# Side-chain changes in a minibinder against flavodoxin

The target was flavodoxin from Chloroflexota.

Target sequence: MTAKIGIFFGSSTGCTERVANMIKNEIEATGLATCDVMVISAANAKLFSNYDFLMFGASTWNIGELQDDWGLTLPQLTSEGLKGKKVALFGCGDQFGYSNSFADAIGIIGDRITELGAETVGWIVPDSSYQFEFSRASFEGVLMGLPIDEDNQAALTPQRVVNWVHWVLEEFGLAPAVSAS

Starting binder sequence: MSAEDSDIREIFLRVFLRAFRKAGIPDPKKAVRFFEEMKEKAHEFESADEFAEETKRQLREAGIDPDDVLDILDDEVYANMWEFFKRIYEEENR

Structure prediction before any mutation:
């Protein structure tokens, strides 16, 4: 039986939606899961329980504000469909223009869904290409998900997505773990 | 930190994420904090065996029996981790 992944995004400029579709295409090319891509809303949040795993995409606005879809939806979320669910987070932002709030939406959403009983997966160690000064998504120098910077670093996006999807599928238990040797 | 060092650091972080999850402790912040603590302490040990024994002692304190995660954290992984953490400490403090 093929696993089902639900990708729920909020995007004003279309960047996070484009990344969500890149993620879907990469996952489906493995044959390990099927993906639905939907805009996040209170209505669509009722569908969380239909998926084995979830991915949430969120753009960061201004000084760490949630994009409107998430701003409206996040306060309405409950533990239903989230308790015990593995959730990977991603989102677009501008690390040079908003260096003190880069990817804050990932952190805000990640912390809230953890309070509701979800398990966040897809944490990354930022390499030197990430040069932001502060993010709510950062804990002890590790990022709670994958930030994408199409404003300044669009050429890095394909490899960032490919590498990250590989690790998320391992954490979902859909792909074998790589040995640490 | 170089791109190669970031990749290696991530590999070792994932080791602790998997070990904590296998032990029924899925909160990533606990594994991340544990990883950072062992990274900061690694230079204090004179051998991989000393590092491994202290790491195992701290795993037990966190509620993780090191024998239950041997498929993830074996002696070779402990030694590779110690050598890496020691190298990055020396580079940061030269």
């Amino acid at each position: 039986m093929t696993a089902k992944i639900g990708i729920f995004f909020g995007s004003s400029t279309g960047c996070t939606e484009r990344v969500a579709n890149m993620i879907k295409n990469e996952i489906e090319a493995t044959g390990l899961a099927t993906c639905d891509v939907m805009v996040i809303s209170a209505a669509n949040a009722k569908l969380f329980s239909n998926y084995d795993f979830l991915m949430f995409g969120a753009s960061t606005w201004n000084i760490g504000e949630l994009q409107d879809d998430w701003g409206l939806t996040l306060p309405q979320l409950t533990s239903e469909g989230l308790k015990g669910k593995k959730v990977a987070l991603f989102g677009c932002g501008d690390q040079f223009g908003y260096s003190n709030s880069f990817a804050d939406a990932i952190g805000i959403i990640g912390d809230r869904i953890t309070e509701l009983g979800a398990e966040t997966v897809g944490w990354i160690v930022p390499d030197s290409s990430y040069q932001f000064e502060f993010s709510r998504a950062s804990f002890e120098g590790v990022l709670m998900g994958l930030p994408i910077d199409e404003d300044n670093q669009a050429a890095l996006t394909p490899q960032r997505v490919v590498n990250w999807v590989h690790w998320v599928l391992e954490e979902f238990g859909l792909a074998p773990a790589v040995s640490a040797s | 930190m170089s791109a190669e060092d970031s990749d290696i650091r991530e590999i070792f972080l994932r080791v602790f994420l998997r070990a904590f999850r296998k032990a029924g402790i899925p909160d990533p912040k606990k594994a991340v904090r544990f990883f950072e603590e062992m990274k900061e302490k690694a230079h204090e040990f004179e051998s991989a065996d000393e590092f491994a024994e202290e790491t195992k002692r701290q795993l037990r304190e966190a509620g993780i029996d090191p024998d239950d995660v041997l498929d993830i954290l074996d002696d070779e992984v402990y030694a590779n981790m110690w050598e890496f953490f020691k190298r990055i400490y020396e580079e940061e403090n030269r």

All structures, and every verdict on how a change affected binding, were computed rather than measured.

## 1. Arg14→Glu

In the starting design, Arg14 in the binder's first helix lay against target Trp167. Replacing it with glutamate was predicted to diminish binding severely, and the start remained the working design. The mutant could not be placed reliably on the target. Arginine can lay its flat, positive end against an aromatic ring, whereas a shorter, negative side chain probably suited neither the tryptophan nor the nearby target Glu171.

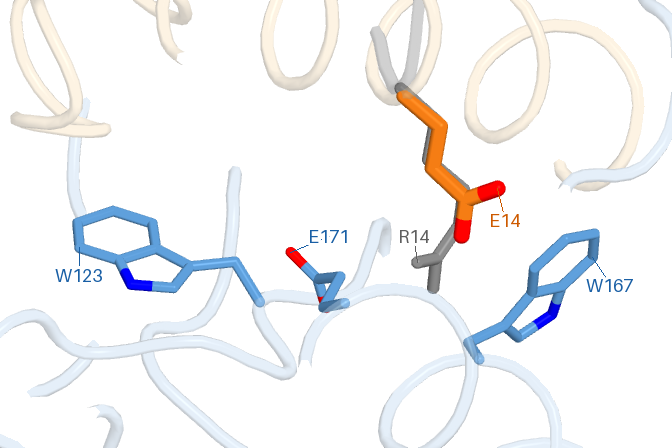
Arg14→Glu overlaid on the starting pose, with the old side chain in gray, the new one in orange, and target Trp123, Trp167 and Glu171 in blue. Each close-up shows one of several predicted models, with close polar atoms joined by dashes; some don't hold up in repeat predictions, and the text doesn't count them.

## 2. Glu10→Asn/Pro26→His

Binder Glu10, in helix 1, touched target Ile124 and Val125, while Pro26, in a binder loop, touched target Glu119. The pair gave a large predicted gain and became the working design.

Asn10 kept the old contacts, reached target Trp167 and hydrogen-bonded to the Val125 backbone. His26 formed a hydrogen bond to target Glu119, which proline cannot donate. Elsewhere, binder Leu13 met target Trp123, binder Arg14 bonded to that residue's backbone, and binder Phe35 met target Val125. The new hydrogen-bond donors may have seated the binder more closely on this loop, although neither change was tested alone.

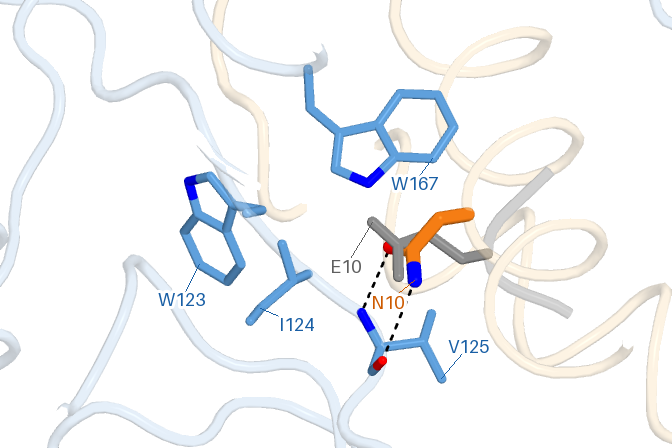
Glu10→Asn with target Trp123, Ile124, Val125 and Trp167.

## 3. Arg18→Ile/Asp74→Thr

Arg18, in binder helix 1, formed a salt bridge with target Glu170 and touched target Ala177; the binder's loop residue Asp74 had no stable partner on the target. This mutant showed a predicted loss and was set aside. Neither new residue made a lasting contact, and binder Leu13 shifted from target Val125 to Ile124. Removal of the salt bridge was the likeliest cause, though an effect of Thr74 could not be excluded.

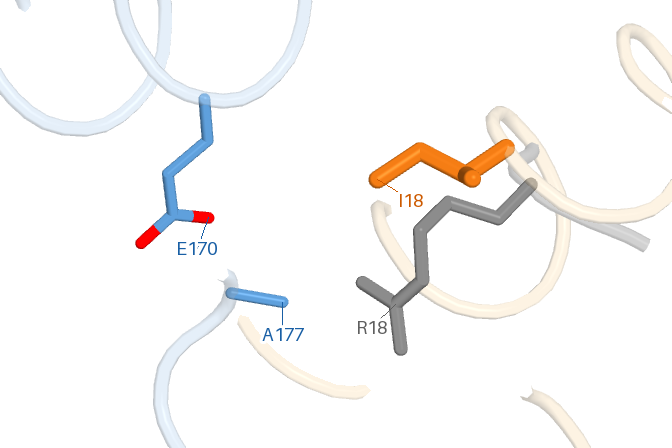
Arg18→Ile with target Glu170 and Ala177.

## 4. Arg14→Ile/Val32→Phe

In the working design, Arg14 engaged the target through the Trp123 backbone, the Trp167 side chain and a salt bridge to Glu171. Val32, in binder helix 2, sat against target Trp123, Phe139 and Val142. Together the changes were predicted to diminish binding sharply, and they were dropped. No dependable pose emerged. Isoleucine cannot supply arginine's polar bonds, and phenylalanine may have crowded the space that valine filled, but their contributions were not separated.

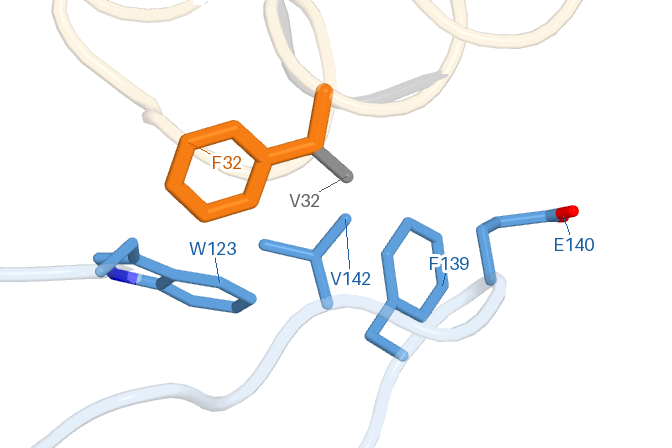
Val32→Phe overlaid on the working design's pose, with target Trp123, Phe139, Glu140 and Val142.

## 5. Arg14→Val

Binder Arg14, the partner of target Trp123, Trp167 and Glu171, was here changed alone. A large predicted loss followed, so arginine was retained. Val14 still touched Trp167 but offered neither the backbone hydrogen bond nor the salt bridge, and binder Arg18 also came away from target Glu170 and Ala177. Hydrophobic contact was apparently insufficient here. As with the glutamate mutant, the result suggested a need for arginine's reach, positive charge and hydrogen-bond donors.

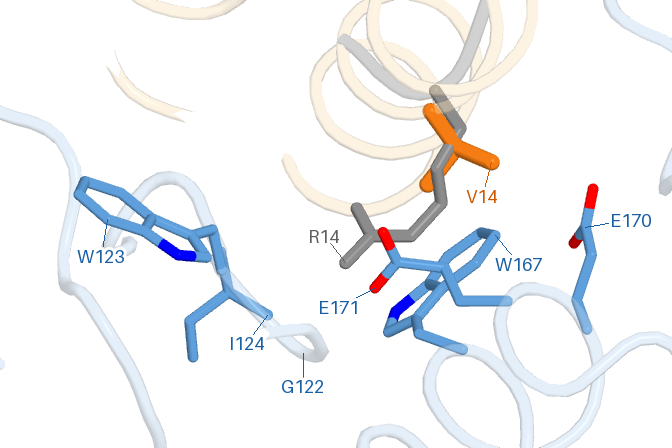
Arg14→Val with target residues including Trp123, Trp167, Glu170 and Glu171.

## 6. Glu76→Asp

Glu76, in binder helix 5, rested against Ser181 at the target's C-terminus. Shortening it to aspartate left predicted binding about the same, and the working design stood. Asp76 kept the negative charge but only grazed Ser181, which implied that this peripheral contact contributed little.

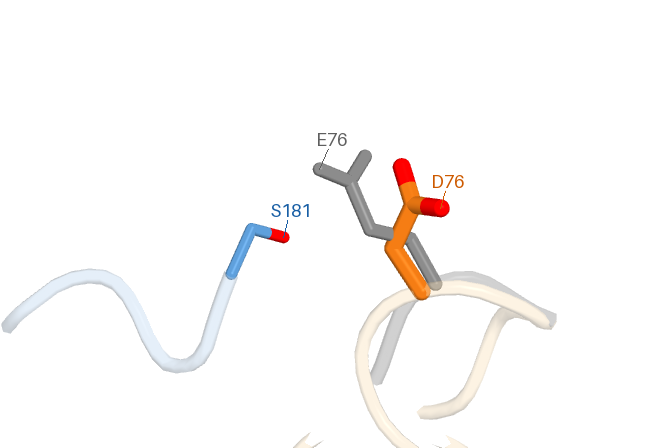
Glu76→Asp with target Ser181.

## 7. Ser6→His/Pro28→Leu

Ser6, in binder helix 1, lightly brushed target Val125 and Asp127, and Pro28, in helix 2, lay on target Trp123. The combination brought a large predicted loss and was not kept. His6 hydrogen-bonded to the Val125 backbone and touched Asp127, Leu28 stayed on Trp123, and binder His26 lost its packing against target Glu119. These contacts did not explain so large a loss. Proline's rigidity may have helped shape the beginning of helix 2, but either change could have been responsible.

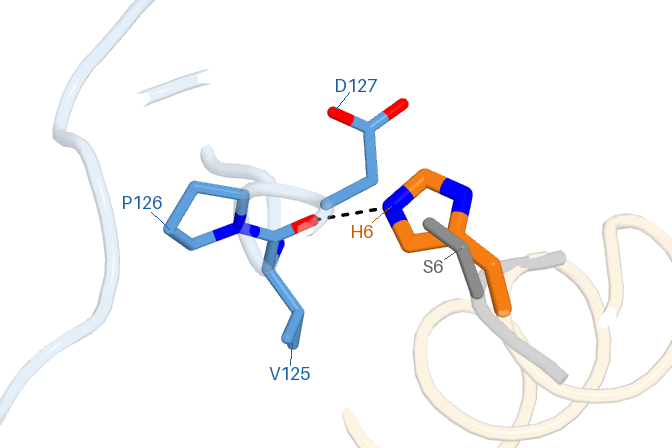
Ser6→His with target Val125, Pro126 and Asp127.

## 8. Glu76→Phe

Binder Glu76, in contact with target Ser181, was exchanged for an aromatic residue. The prediction was essentially unchanged, and glutamate stayed. Phe76 found no steady partner on the target, and binder His26 no longer packed against target Glu119. Taken with the aspartate mutant, this suggested that neither charge nor contact at position 76 mattered much.

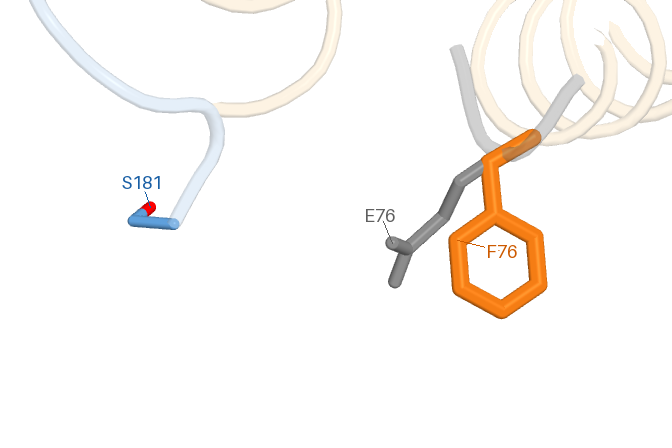
Glu76→Phe with target Ser181.

## 9. Lys29→Arg

Lys29, in binder helix 2, formed a salt bridge with target Asp111 and lay along target Trp123 and Phe139. Arginine was predicted neither to boost nor to diminish binding appreciably, and was not adopted. It reproduced all of these interactions. Both residues carry a positive charge on a long aliphatic stem, which probably let either pass the aromatic rings and reach the carboxylate.

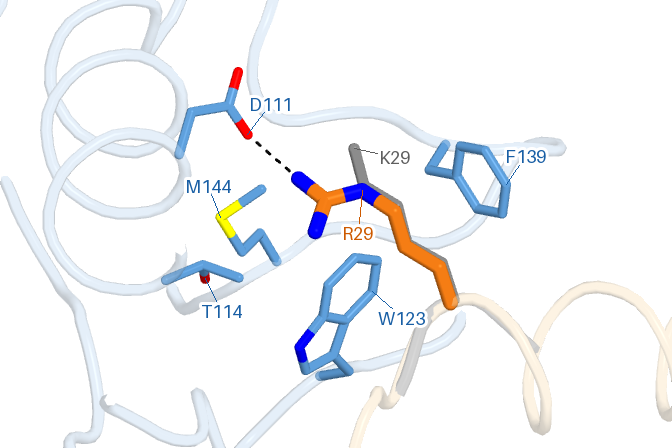
Lys29→Arg with target residues including Asp111, Trp123 and Phe139.

## 10. Arg33→Glu

Arg33, one turn further along binder helix 2, touched target Phe139 and paired with target Glu140. Reversing its charge made no clear predicted difference, leaving the working design in place. Glu33 still touched Phe139 but now put a negative charge near Glu140. The original salt bridge therefore seemed dispensable, perhaps because water screened the charges at this edge of the interface.

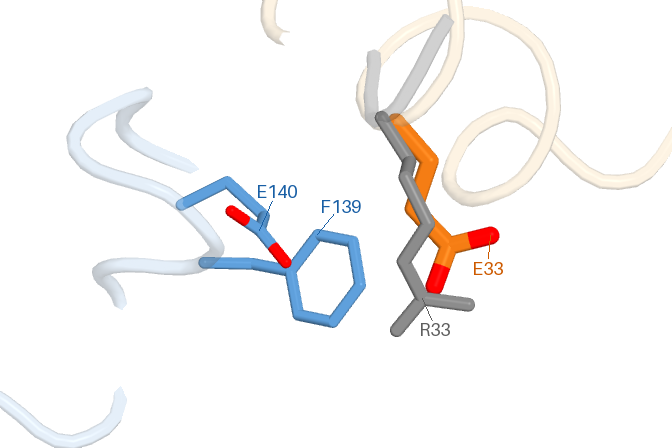
Arg33→Glu with target Phe139 and Glu140.

## 11. Glu36→Tyr/Val77→Tyr

Glu36, in binder helix 2, contacted target Val142, and Val77, in helix 5, contacted target Ala180. With tyrosine at both positions, predicted binding held level, and neither was carried forward. Tyr36 lay against target Glu140, and Tyr77 hydrogen-bonded to the Ala180 backbone, while binder Asn80 lost its own bond to that backbone. Binder Ile11 and Phe35 picked up target Ser179 and Val142, respectively. The mutant appeared to trade contacts for others of similar worth.

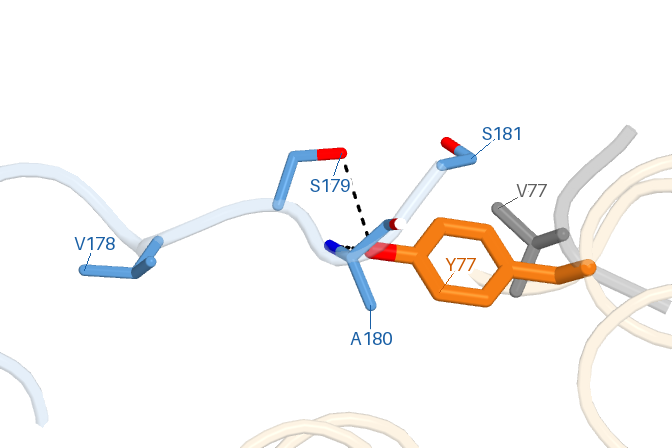
Val77→Tyr with target Val178, Ser179, Ala180 and Ser181.

## 12. Asn80→Glu

Asn80, in binder helix 5, hydrogen-bonded to the backbone of target Ala180 and touched Ser181. Glutamate was predicted to preserve binding at about the same level and was not taken up. Glu80 bonded to Ser181 instead. Binder Glu76 and Val77 lost their contacts with the target's tail, while binder Ile11 gained one with target Ser179. A terminal segment is often flexible, which may explain why a different arrangement served equally well.

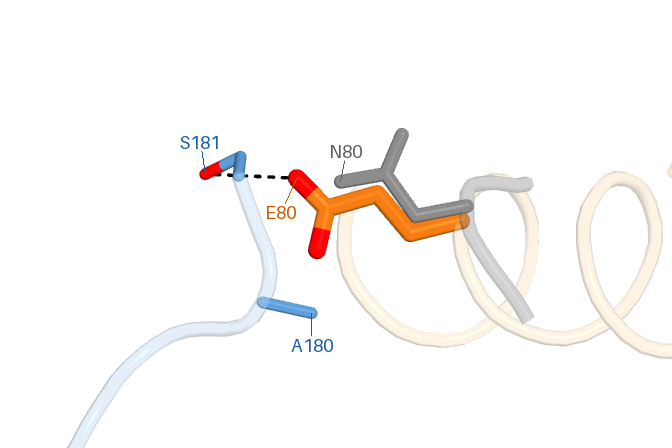
Asn80→Glu with target Ala180 and Ser181.

## 13. Asn10→Asp/Arg21→Ala

Binder Asn10 touched target Ile124, Val125 and Trp167 and bonded to the Val125 backbone. Arg21, also in helix 1, formed salt bridges with target Glu119 and Glu171. The mutant was predicted to diminish binding and was discarded. Asp10 retained the hydrogen bond but no longer packed against Val125, and Ala21 had no stable target contact. Both changes made the binder more negative opposite an acidic surface, a plausible cause that could not be assigned to either alone.

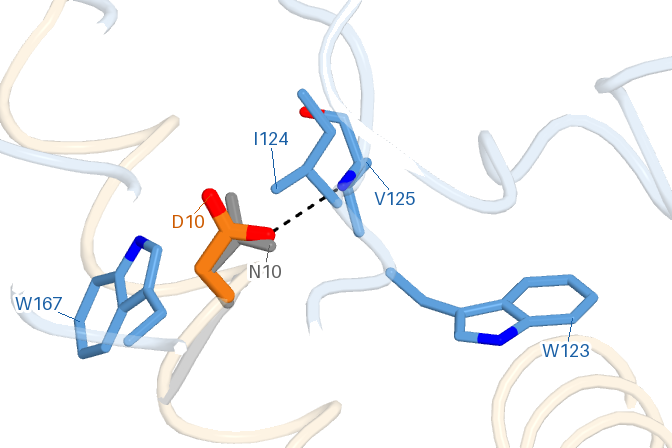
Asn10→Asp with target Trp123, Ile124, Val125 and Trp167.

## 14. Arg14→Leu/Val77→Ile

Binder Arg14 linked target Trp123, Trp167 and Glu171, and binder Val77 touched target Ala180. The predicted loss from changing both was large, and the working design was unaltered. The mutant had no trustworthy bound pose from which to read contacts. Ile77 was not tested separately, but the result matched every other replacement of Arg14, pointing to leucine's lack of charge and side-chain hydrogen bonds.

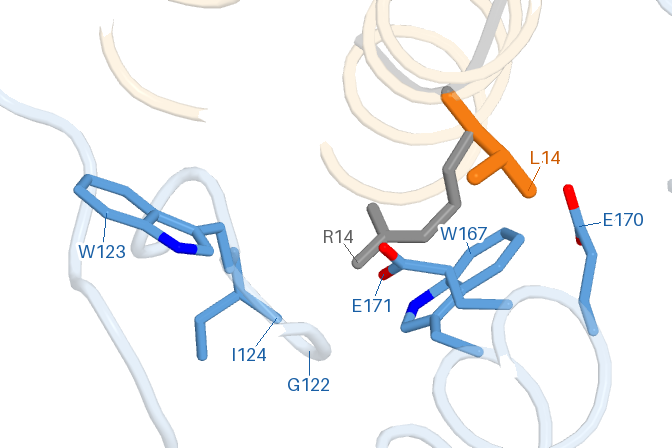
Arg14→Leu overlaid on the working design's pose, with target residues including Trp123, Trp167 and Glu171.

## 15. Val77→Ser

Binder Val77, which leaned on target Ala180, was replaced by a small polar residue. Neither a gain nor a loss was predicted, so valine remained. Ser77 still touched Ala180 and added a hydrogen bond to target Ser181, while binder Val15 took over from Ile11 against Ala180. Position 77 did not seem to require a hydrophobic side chain, and a new bond to the tail again brought no evident benefit.

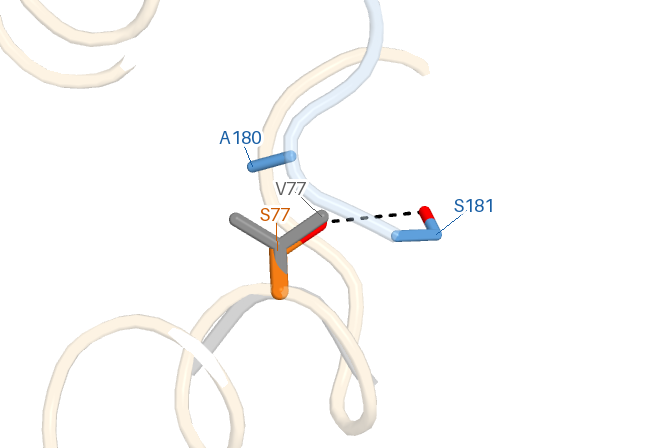
Val77→Ser with target Ala180 and Ser181.

## 16. Phe12→Val/Arg21→Glu

In binder helix 1, Phe12 touched target Ala180, and Arg21 bridged target Glu119 and Glu171. Predicted binding was about equal to that of the working design, which was retained. Val12 made no lasting target contact. Glu21 sat near the like-charged Glu119 but formed a salt bridge with target Lys86, and binder Arg14 gained contact with target Glu170. Because the target offered both charges here, glutamate may have recovered through Lys86 what the earlier alanine could not.

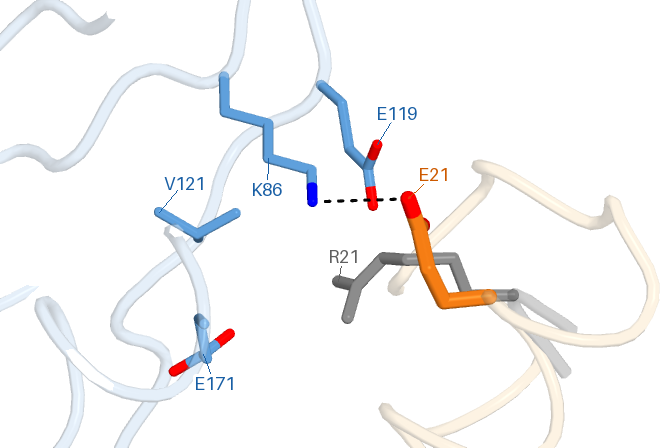
Arg21→Glu with target Lys86, Glu119, Val121 and Glu171.

## 17. Phe35→Tyr

Phe35, in binder helix 2, lay against target Val125. Adding a hydroxyl to its ring was predicted to be neutral, and the change was not kept. Tyr35 made the same contact, suggesting that the shared aromatic ring did the packing and the hydroxyl added little.

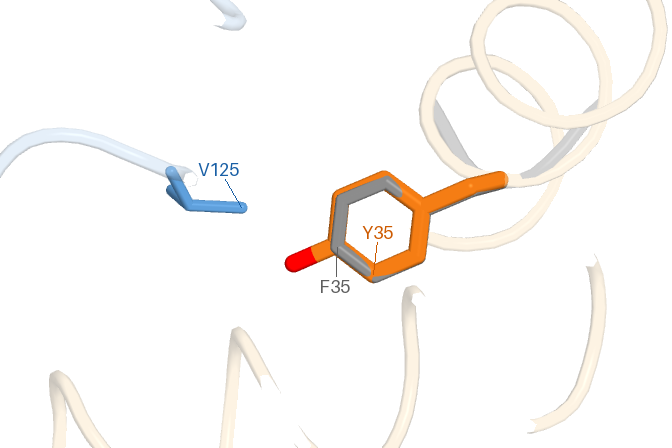
Phe35→Tyr with target Val125.

## 18. Arg9→Ala

Arg9, in binder helix 1, also rested on target Val125. Trimming it to alanine was predicted to boost binding, and this mutant became the working design. Ala9 kept the contact. Binder Met1 now touched Val125 as well and made a backbone-to-backbone hydrogen bond with target Ser128, although binder His26 lost its packing against target Glu119. Removing a long side chain that formed no salt bridge with the target may have let the binder's N-terminus settle onto the loop.

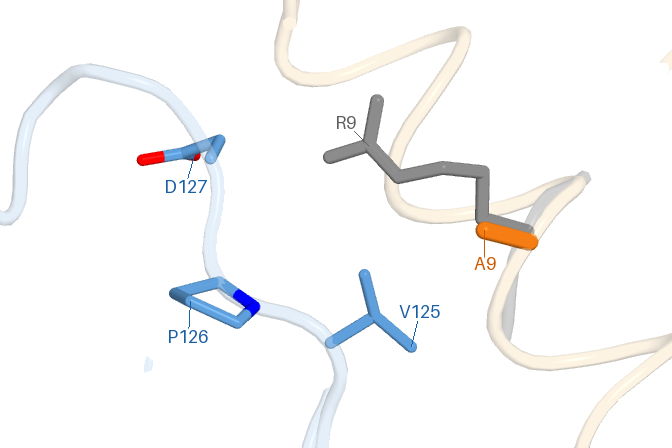
Arg9→Ala with target Val125, Pro126 and Asp127.

## The resulting design and the target's preferences

The best design carried Arg9→Ala/Glu10→Asn/Pro26→His. It showed a large predicted gain over the start, and its interface was modelled with confidence.

Final binder sequence: MSAEDSDIANIFLRVFLRAFRKAGIHDPKKAVRFFEEMKEKAHEFESADEFAEETKRQLREAGIDPDDVLDILDDEVYANMWEFFKRIYEEENR

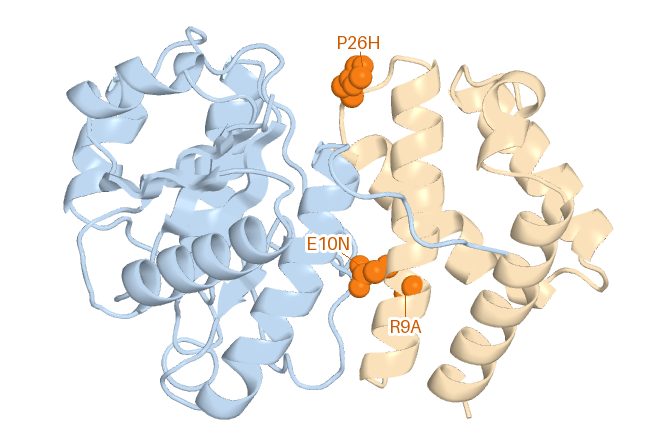
The whole complex, with the target in pale blue, the binder in pale orange, and binder Ala9, Asn10 and His26 as orange spheres.

The predictions favored a binder whose first helix held the target's Trp123–Val125 loop together with the neighboring Trp167, Glu170 and Glu171. Binder Arg14 had the strongest support, combining a backbone hydrogen bond, aromatic contact and a salt bridge. A small residue was preferred at binder position 9, and the hydrogen-bond donors Asn10 and His26 were favored as a pair. A positive residue at position 18, opposite target Glu170, probably helped too.

In binder helix 2, the models accepted lysine or arginine at 29, facing target Asp111, and phenylalanine or tyrosine at 35, facing target Val125, while the compact Val32 sat against target Trp123, Phe139 and Val142. Charge reversal was tolerated at binder position 33 and, alongside Val12, at 21. Varying binder positions 76, 77 and 80 along the target's tail offered no predicted gain.

Above all, the predictions argued against acidic or aliphatic replacements for binder Arg14. On the weaker evidence of paired changes, they also disfavored removing the charge at 18, combining Asp10 with Ala21, and enlarging positions 6 and 28 together.